The target is the GrdX protein from Bacillota: MSCIIFTNNPLIKDVFSSTYEIQFCEKDYIGVLETVRDKIHLGHILLSHPLAGSIKPNETPYRTILISKNKKNLDYNSLSIIESAITTARKFMENKMTPNWTDIALLDFQTVDFSLIEGILNNMTNFE

The starting design is a 63-residue minibinder: HIWTIYIDDDLYFILEEEEPGIYRLAFNLRGYGTDEFKPVNVRGLSFNLAVYIIERLAKMRAQ

Predicted complex (target, then binder):
């Protein structure tokens, strides 16, 4: 199954650009979610849960989402999931600001995000 | 089950099974302007994925 990776994580861009189609989003966490929502309206389908990995949205600055490369009619299930994800993320942002993390902490968040998406990608290739 | 996984004197992880086959990985990170570490939790992990993440984080810290 062909996919497009939407991410603001520079580690994913650096490592996966030669293997996968990457849309690098120079946007914050919510901005990545909203960019994917626009693609869902154009007929792309979610291939990963937008809040996968269960790190609180106000803690991690990074988000990576997989969508289908092929477009079809609007998938209402994907739309429902992304809208719920945006609502949830905004609630976390209203309650707490993201800490001004050290550079080491930012690298850790990038590594966790990368490891989670790598696991999803490996499962997809095994089931193709 | 709950595990504390020590990497070295200053680096450790907590791995807890919250539901059958579903794990929480916890570790502490520091922000600028404070000496306090803040706990971070990654939930919804399989055991193998949690271990994989621990290994990658430990490897990066070893440098």

The site on GrdX combines a helical stretch from I104 to E118, the loop from P99 to T102 that precedes it, and the loop residues G53, S54, I55 and E59. Every structure and outcome here comes from computation, and none has been measured. Each trial makes one substitution in the parent sequence, the best design so far.

Binder I53 lies in the helix, and its contacts are unknown because the starting design has no reliable pose on GrdX. Does I53→V weaken or strengthen binding to the target?

Result: Neither; predicted binding is steady, and I53 stays. Valine rests against target S115 and L116, but trimming one carbon seems to matter little in this background.

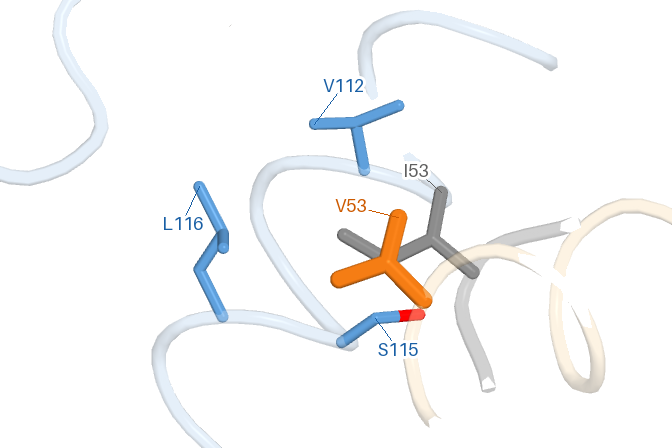
I53→V beside target V112, S115 and L116, with the old side chain gray, the new one orange and target residues blue. Throughout, dashed lines are the polar contacts of just the one model drawn; the text counts only contacts that most of the models share.

Binder G31 sits in a loop, likewise without known contacts. Does G31→L hurt or help binding?

Result: It helps greatly in the prediction, and this variant becomes the parent sequence. Leucine packs against target W101. Glycine has no side chain to offer the tryptophan ring, so the new hydrophobic contact probably helps settle the binder in place.

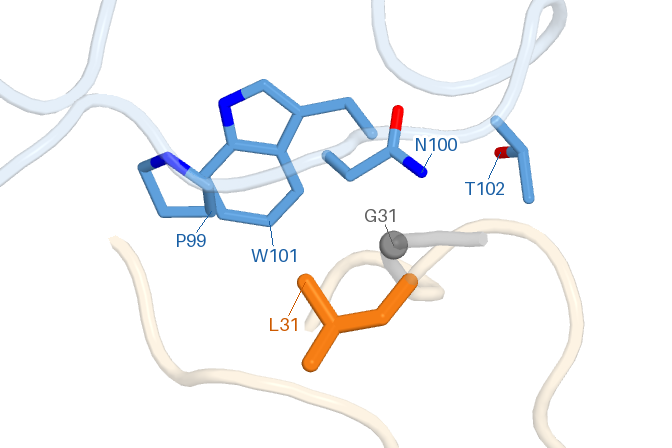
G31→L with target P99, N100, W101 and T102.

In the binder's helix, R56 lies against target T111 and F114 and forms a salt bridge with E118. Does R56→Y improve binding?

Result: No, it makes predicted binding much worse, and R56 stays. The variant cannot be placed on the target with confidence. Tyrosine lacks arginine's positive charge and flexible reach, so losing the salt bridge is a likely cause.

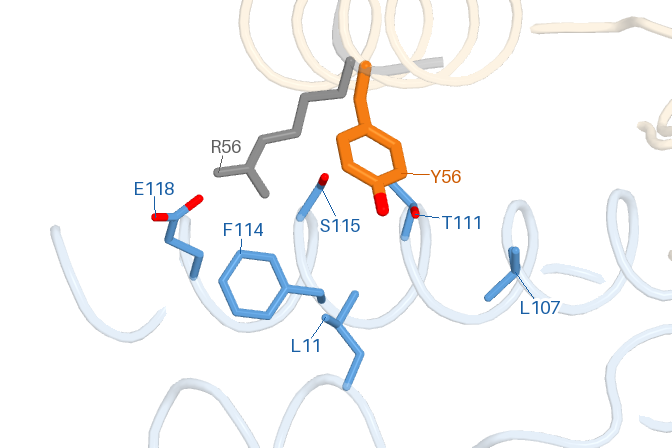
R56→Y, overlaid on the parent sequence's pose, with target residues including T111, F114 and E118.

Binder R30, in the third strand, touches target T102 and holds it through hydrogen bonds involving the backbone. How does R30→W look for binding?

Result: Poor; modelled binding deteriorates sharply, and R30 is retained. No dependable pose emerges. The bulky, rigid ring may prevent the close approach that those hydrogen bonds need.

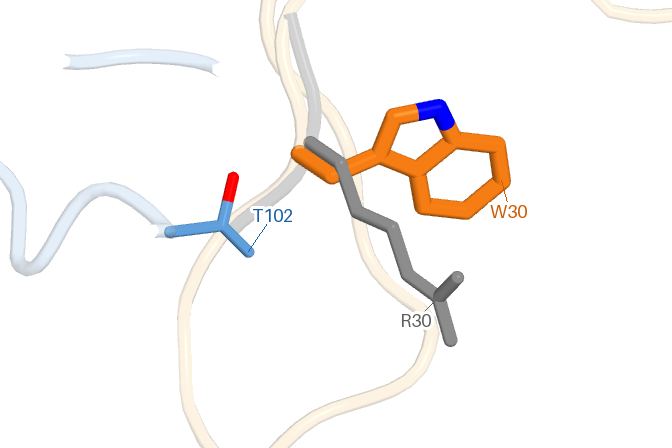
R30→W next to target T102.

In the current parent sequence, helix residue I53 only grazes target V112, S115 and L116. Does I53→S weaken or strengthen binding?

Result: It weakens predicted binding and is dropped. Serine hydrogen-bonds to target S115, and binder Y52 gains contact with target E118, but binder V40 loses its packing against target I55. A small polar residue probably suits the neighbouring valine and leucine less well than a hydrophobic one does.

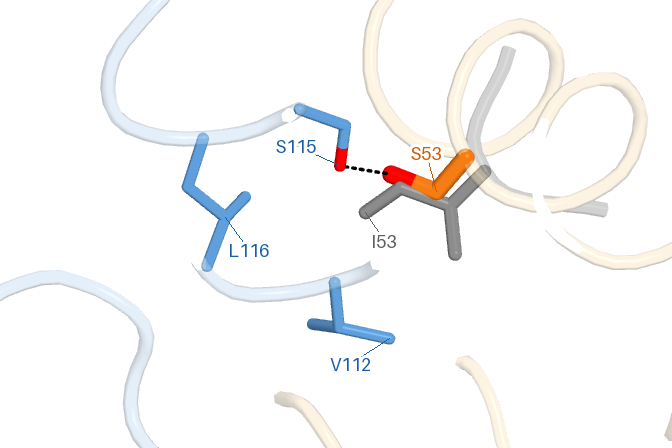
I53→S with target V112, S115 and L116.

Binder loop residue Y32 makes a backbone-to-backbone hydrogen bond with target N100 and leans on N100 and T102. Does Y32→L hurt or help binding?

Result: Neither, as computed, so Y32 stays. Leucine preserves both the hydrogen bond and the packing, which suggests that the aromatic ring is dispensable here.

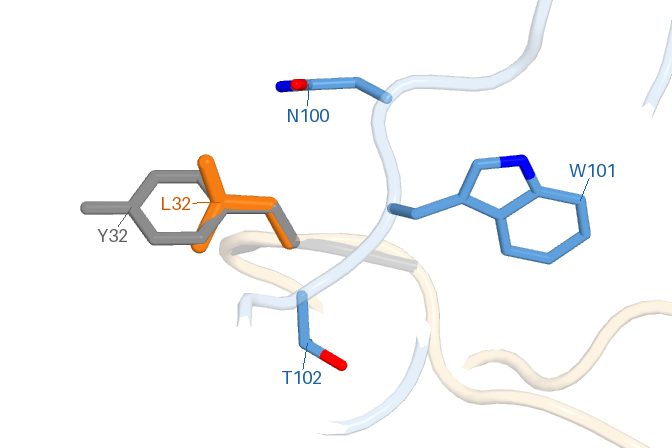
Y32→L alongside target N100, W101 and T102.

In the binder's fourth strand, N41 makes only faint contact with target S54, I55 and E59. Does N41→L improve binding?

Result: No, binding is predicted to worsen, and N41 remains. Leucine brushes the same residues just as lightly, so the contacts do not explain the decline.

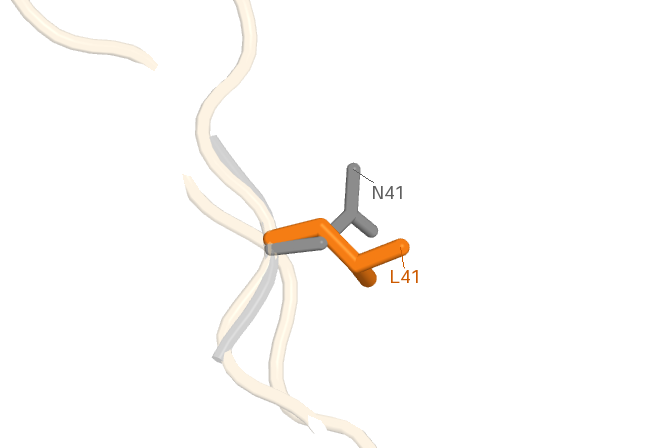
N41→L, with no target residue near enough to be drawn.

Binder L57, in the helix, packs against target D108, T111 and V112. How does L57→I look for binding?

Result: Very promising: predicted binding improves greatly, and I57 joins the parent sequence. Isoleucine's packing here is limited to target T111, so added contacts cannot account for the gain. Branching closer to the backbone may let the two helices fit together better.

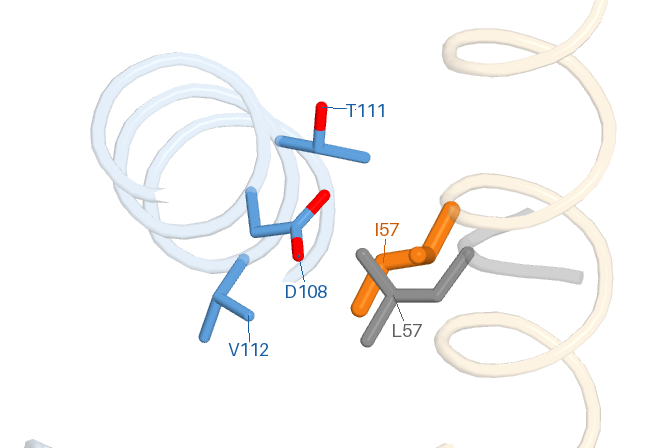
L57→I facing target D108, T111 and V112.

Binder loop residue L31 now rests on target P99 and W101. Does L31→H weaken or strengthen binding?

Result: It weakens modelled binding severely, and L31 stays. Histidine keeps no consistent contact with the target. Its polar ring is probably a poor match for the nonpolar surfaces of proline and tryptophan.

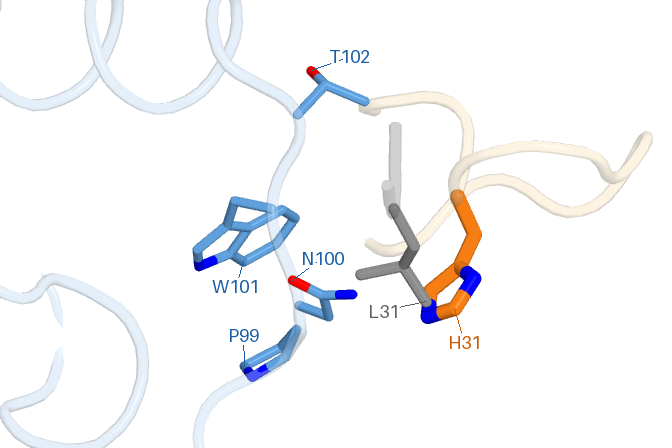
L31→H near target P99, N100, W101 and T102.

With binder L31 still against target P99 and W101, does L31→S hurt or help binding?

Result: It hurts predicted binding and is not kept. Serine touches target W101 but not P99, and binder L49 loses its packing against target L116. Serine may fit where histidine cannot, while burying less of the tryptophan than leucine does.

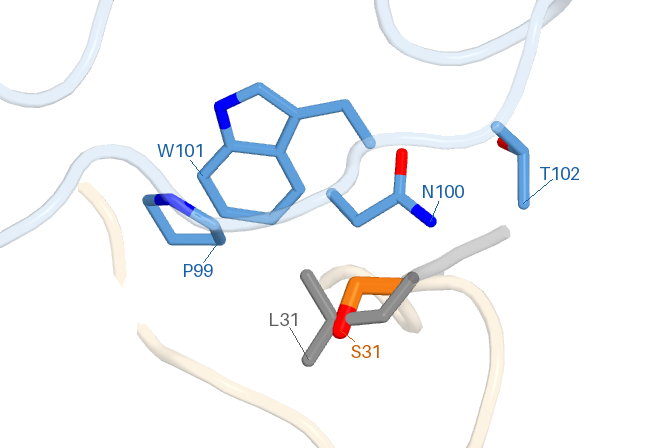
L31→S with target P99, N100, W101 and T102.

Binder R56 still reaches from the helix across target T111 and F114 to pair with E118. Does R56→L improve binding?

Result: No, computed binding is far worse, so R56 remains. Leucine keeps only the contact with target T111. Elsewhere, binder Y32 loses its hydrogen bond and packing with target N100, and binder L49 parts from target L116. Both uncharged replacements fare badly, suggesting that arginine's charge and length help position the whole binder.

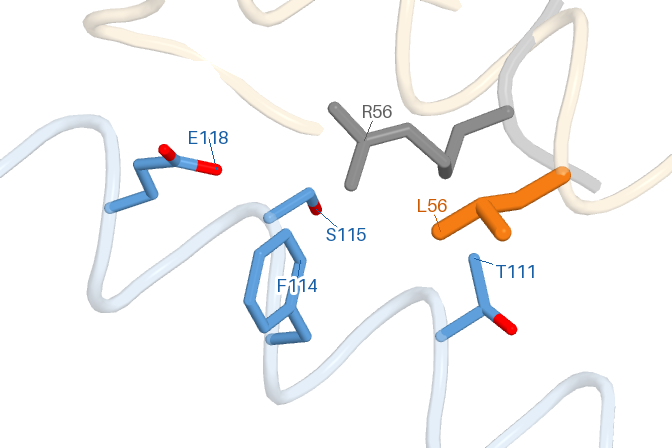
R56→L beside target T111, F114, S115 and E118.

In the binder's loop, Y32 contacts target N100 and T102, with its backbone hydrogen-bonded to that of N100. How does Y32→F look for binding?

Result: Unremarkable, with predicted binding about unchanged and Y32 retained. Phenylalanine makes the same contacts, and binder F27 gains packing against target D108. The tyrosine hydroxyl appears to add little.

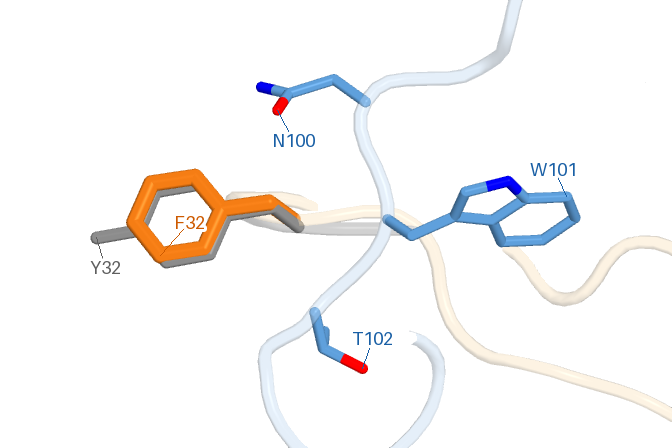
Y32→F with target N100, W101 and T102.

Binder R43, in the fourth strand, just skims target G53 and S54. Does R43→E weaken or strengthen binding?

Result: Neither; expected binding holds steady, and R43 stays. Glutamate gains a backbone-mediated hydrogen bond with target S54. Tolerance of a charge reversal suggests that this side chain is peripheral.

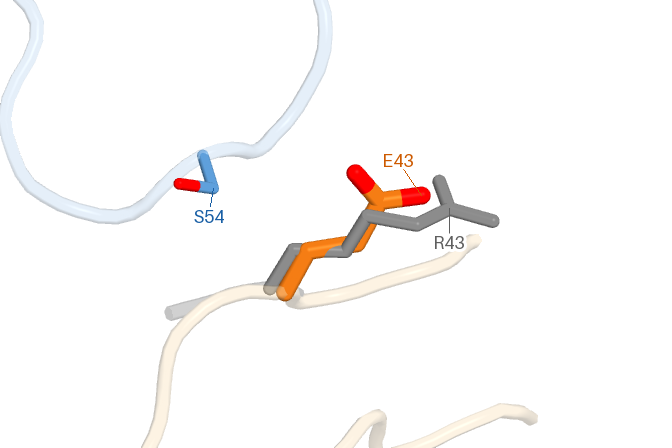
R43→E next to target S54.

Binder strand residue R30 lies against target T102, their backbones hydrogen-bonded. Does R30→M hurt or help binding?

Result: Neither, by prediction, and the parent sequence is unchanged. Methionine preserves the hydrogen bonds and packing with target T102. Taken with the tryptophan trial, this suggests that a slender, flexible side chain matters more here than charge.

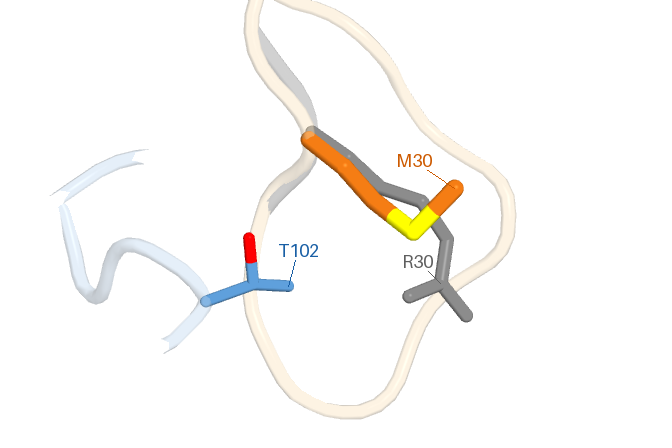
R30→M beside target T102.

In the binder's third strand, F27 has only glancing contact with target D108 and V112. Does F27→L improve binding?

Result: Yes, predicted binding improves, and L27 is carried forward. Leucine packs against target V112, although binder L49 loses its packing with target L116. The smaller aliphatic side chain may nestle against the valine more easily than a flat ring.

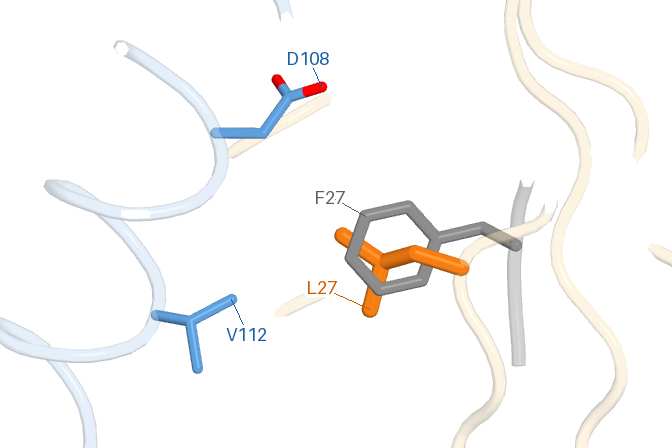
F27→L with target D108 and V112.

Binder helix residue R61 lies along target I104 and forms a salt bridge with D108. How does R61→F look for binding?

Result: Poor; predicted binding deteriorates steeply, and R61 stays. The variant has no trustworthy pose. Phenylalanine could offer hydrophobic contact but cannot pair with aspartate, so the lost salt bridge is the likely reason.

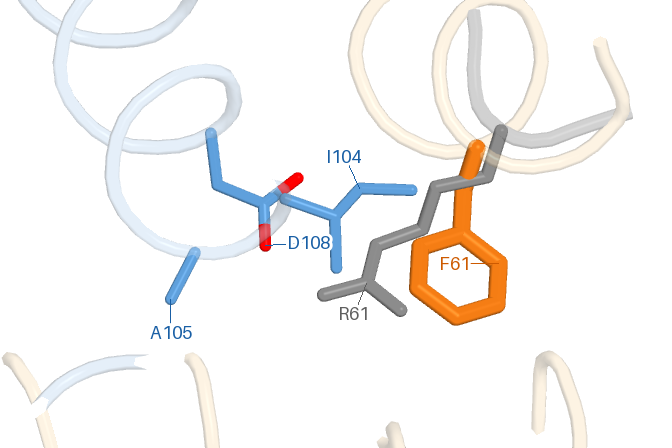
R61→F, overlaid on the parent sequence's pose, with target I104, A105 and D108.

The best design overall carries F27→L + G31→L + L57→I. It has a confidently modelled interface and is predicted to bind far better than the start. Its sequence is: HIWTIYIDDDLYFILEEEEPGIYRLALNLRLYGTDEFKPVNVRGLSFNLAVYIIERIAKMRAQ

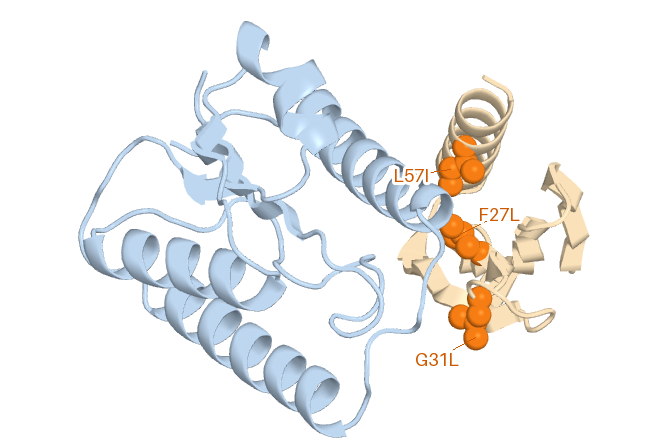
The whole final complex, with GrdX pale blue, the binder pale orange and the side chains that differ from the start as orange spheres.

What does GrdX want from a binder?

The predictions favor a hydrophobic centre bordered by salt bridges. They prefer leucine at binder position 31 against target W101, leucine at 27 against target V112, and isoleucine at 57 against target T111 and, in the final model, D108. They also favor arginines at binder positions 56 and 61, paired with target E118 and D108 respectively. Binder L29, V40 and V42 extend the nonpolar surface over target I55, W101, F109, V112 and L116, though no trial tests them.

Binder positions 30 and 32 appear to work mainly through backbone hydrogen bonds to target T102 and N100. Arginine or methionine serves at 30, and tyrosine, phenylalanine or leucine at 32. The predictions argue against glycine or polar residues at binder position 31, tryptophan at 30, leucine at 41, serine at 53, and trading either salt-bridging arginine for an uncharged, hydrophobic side chain.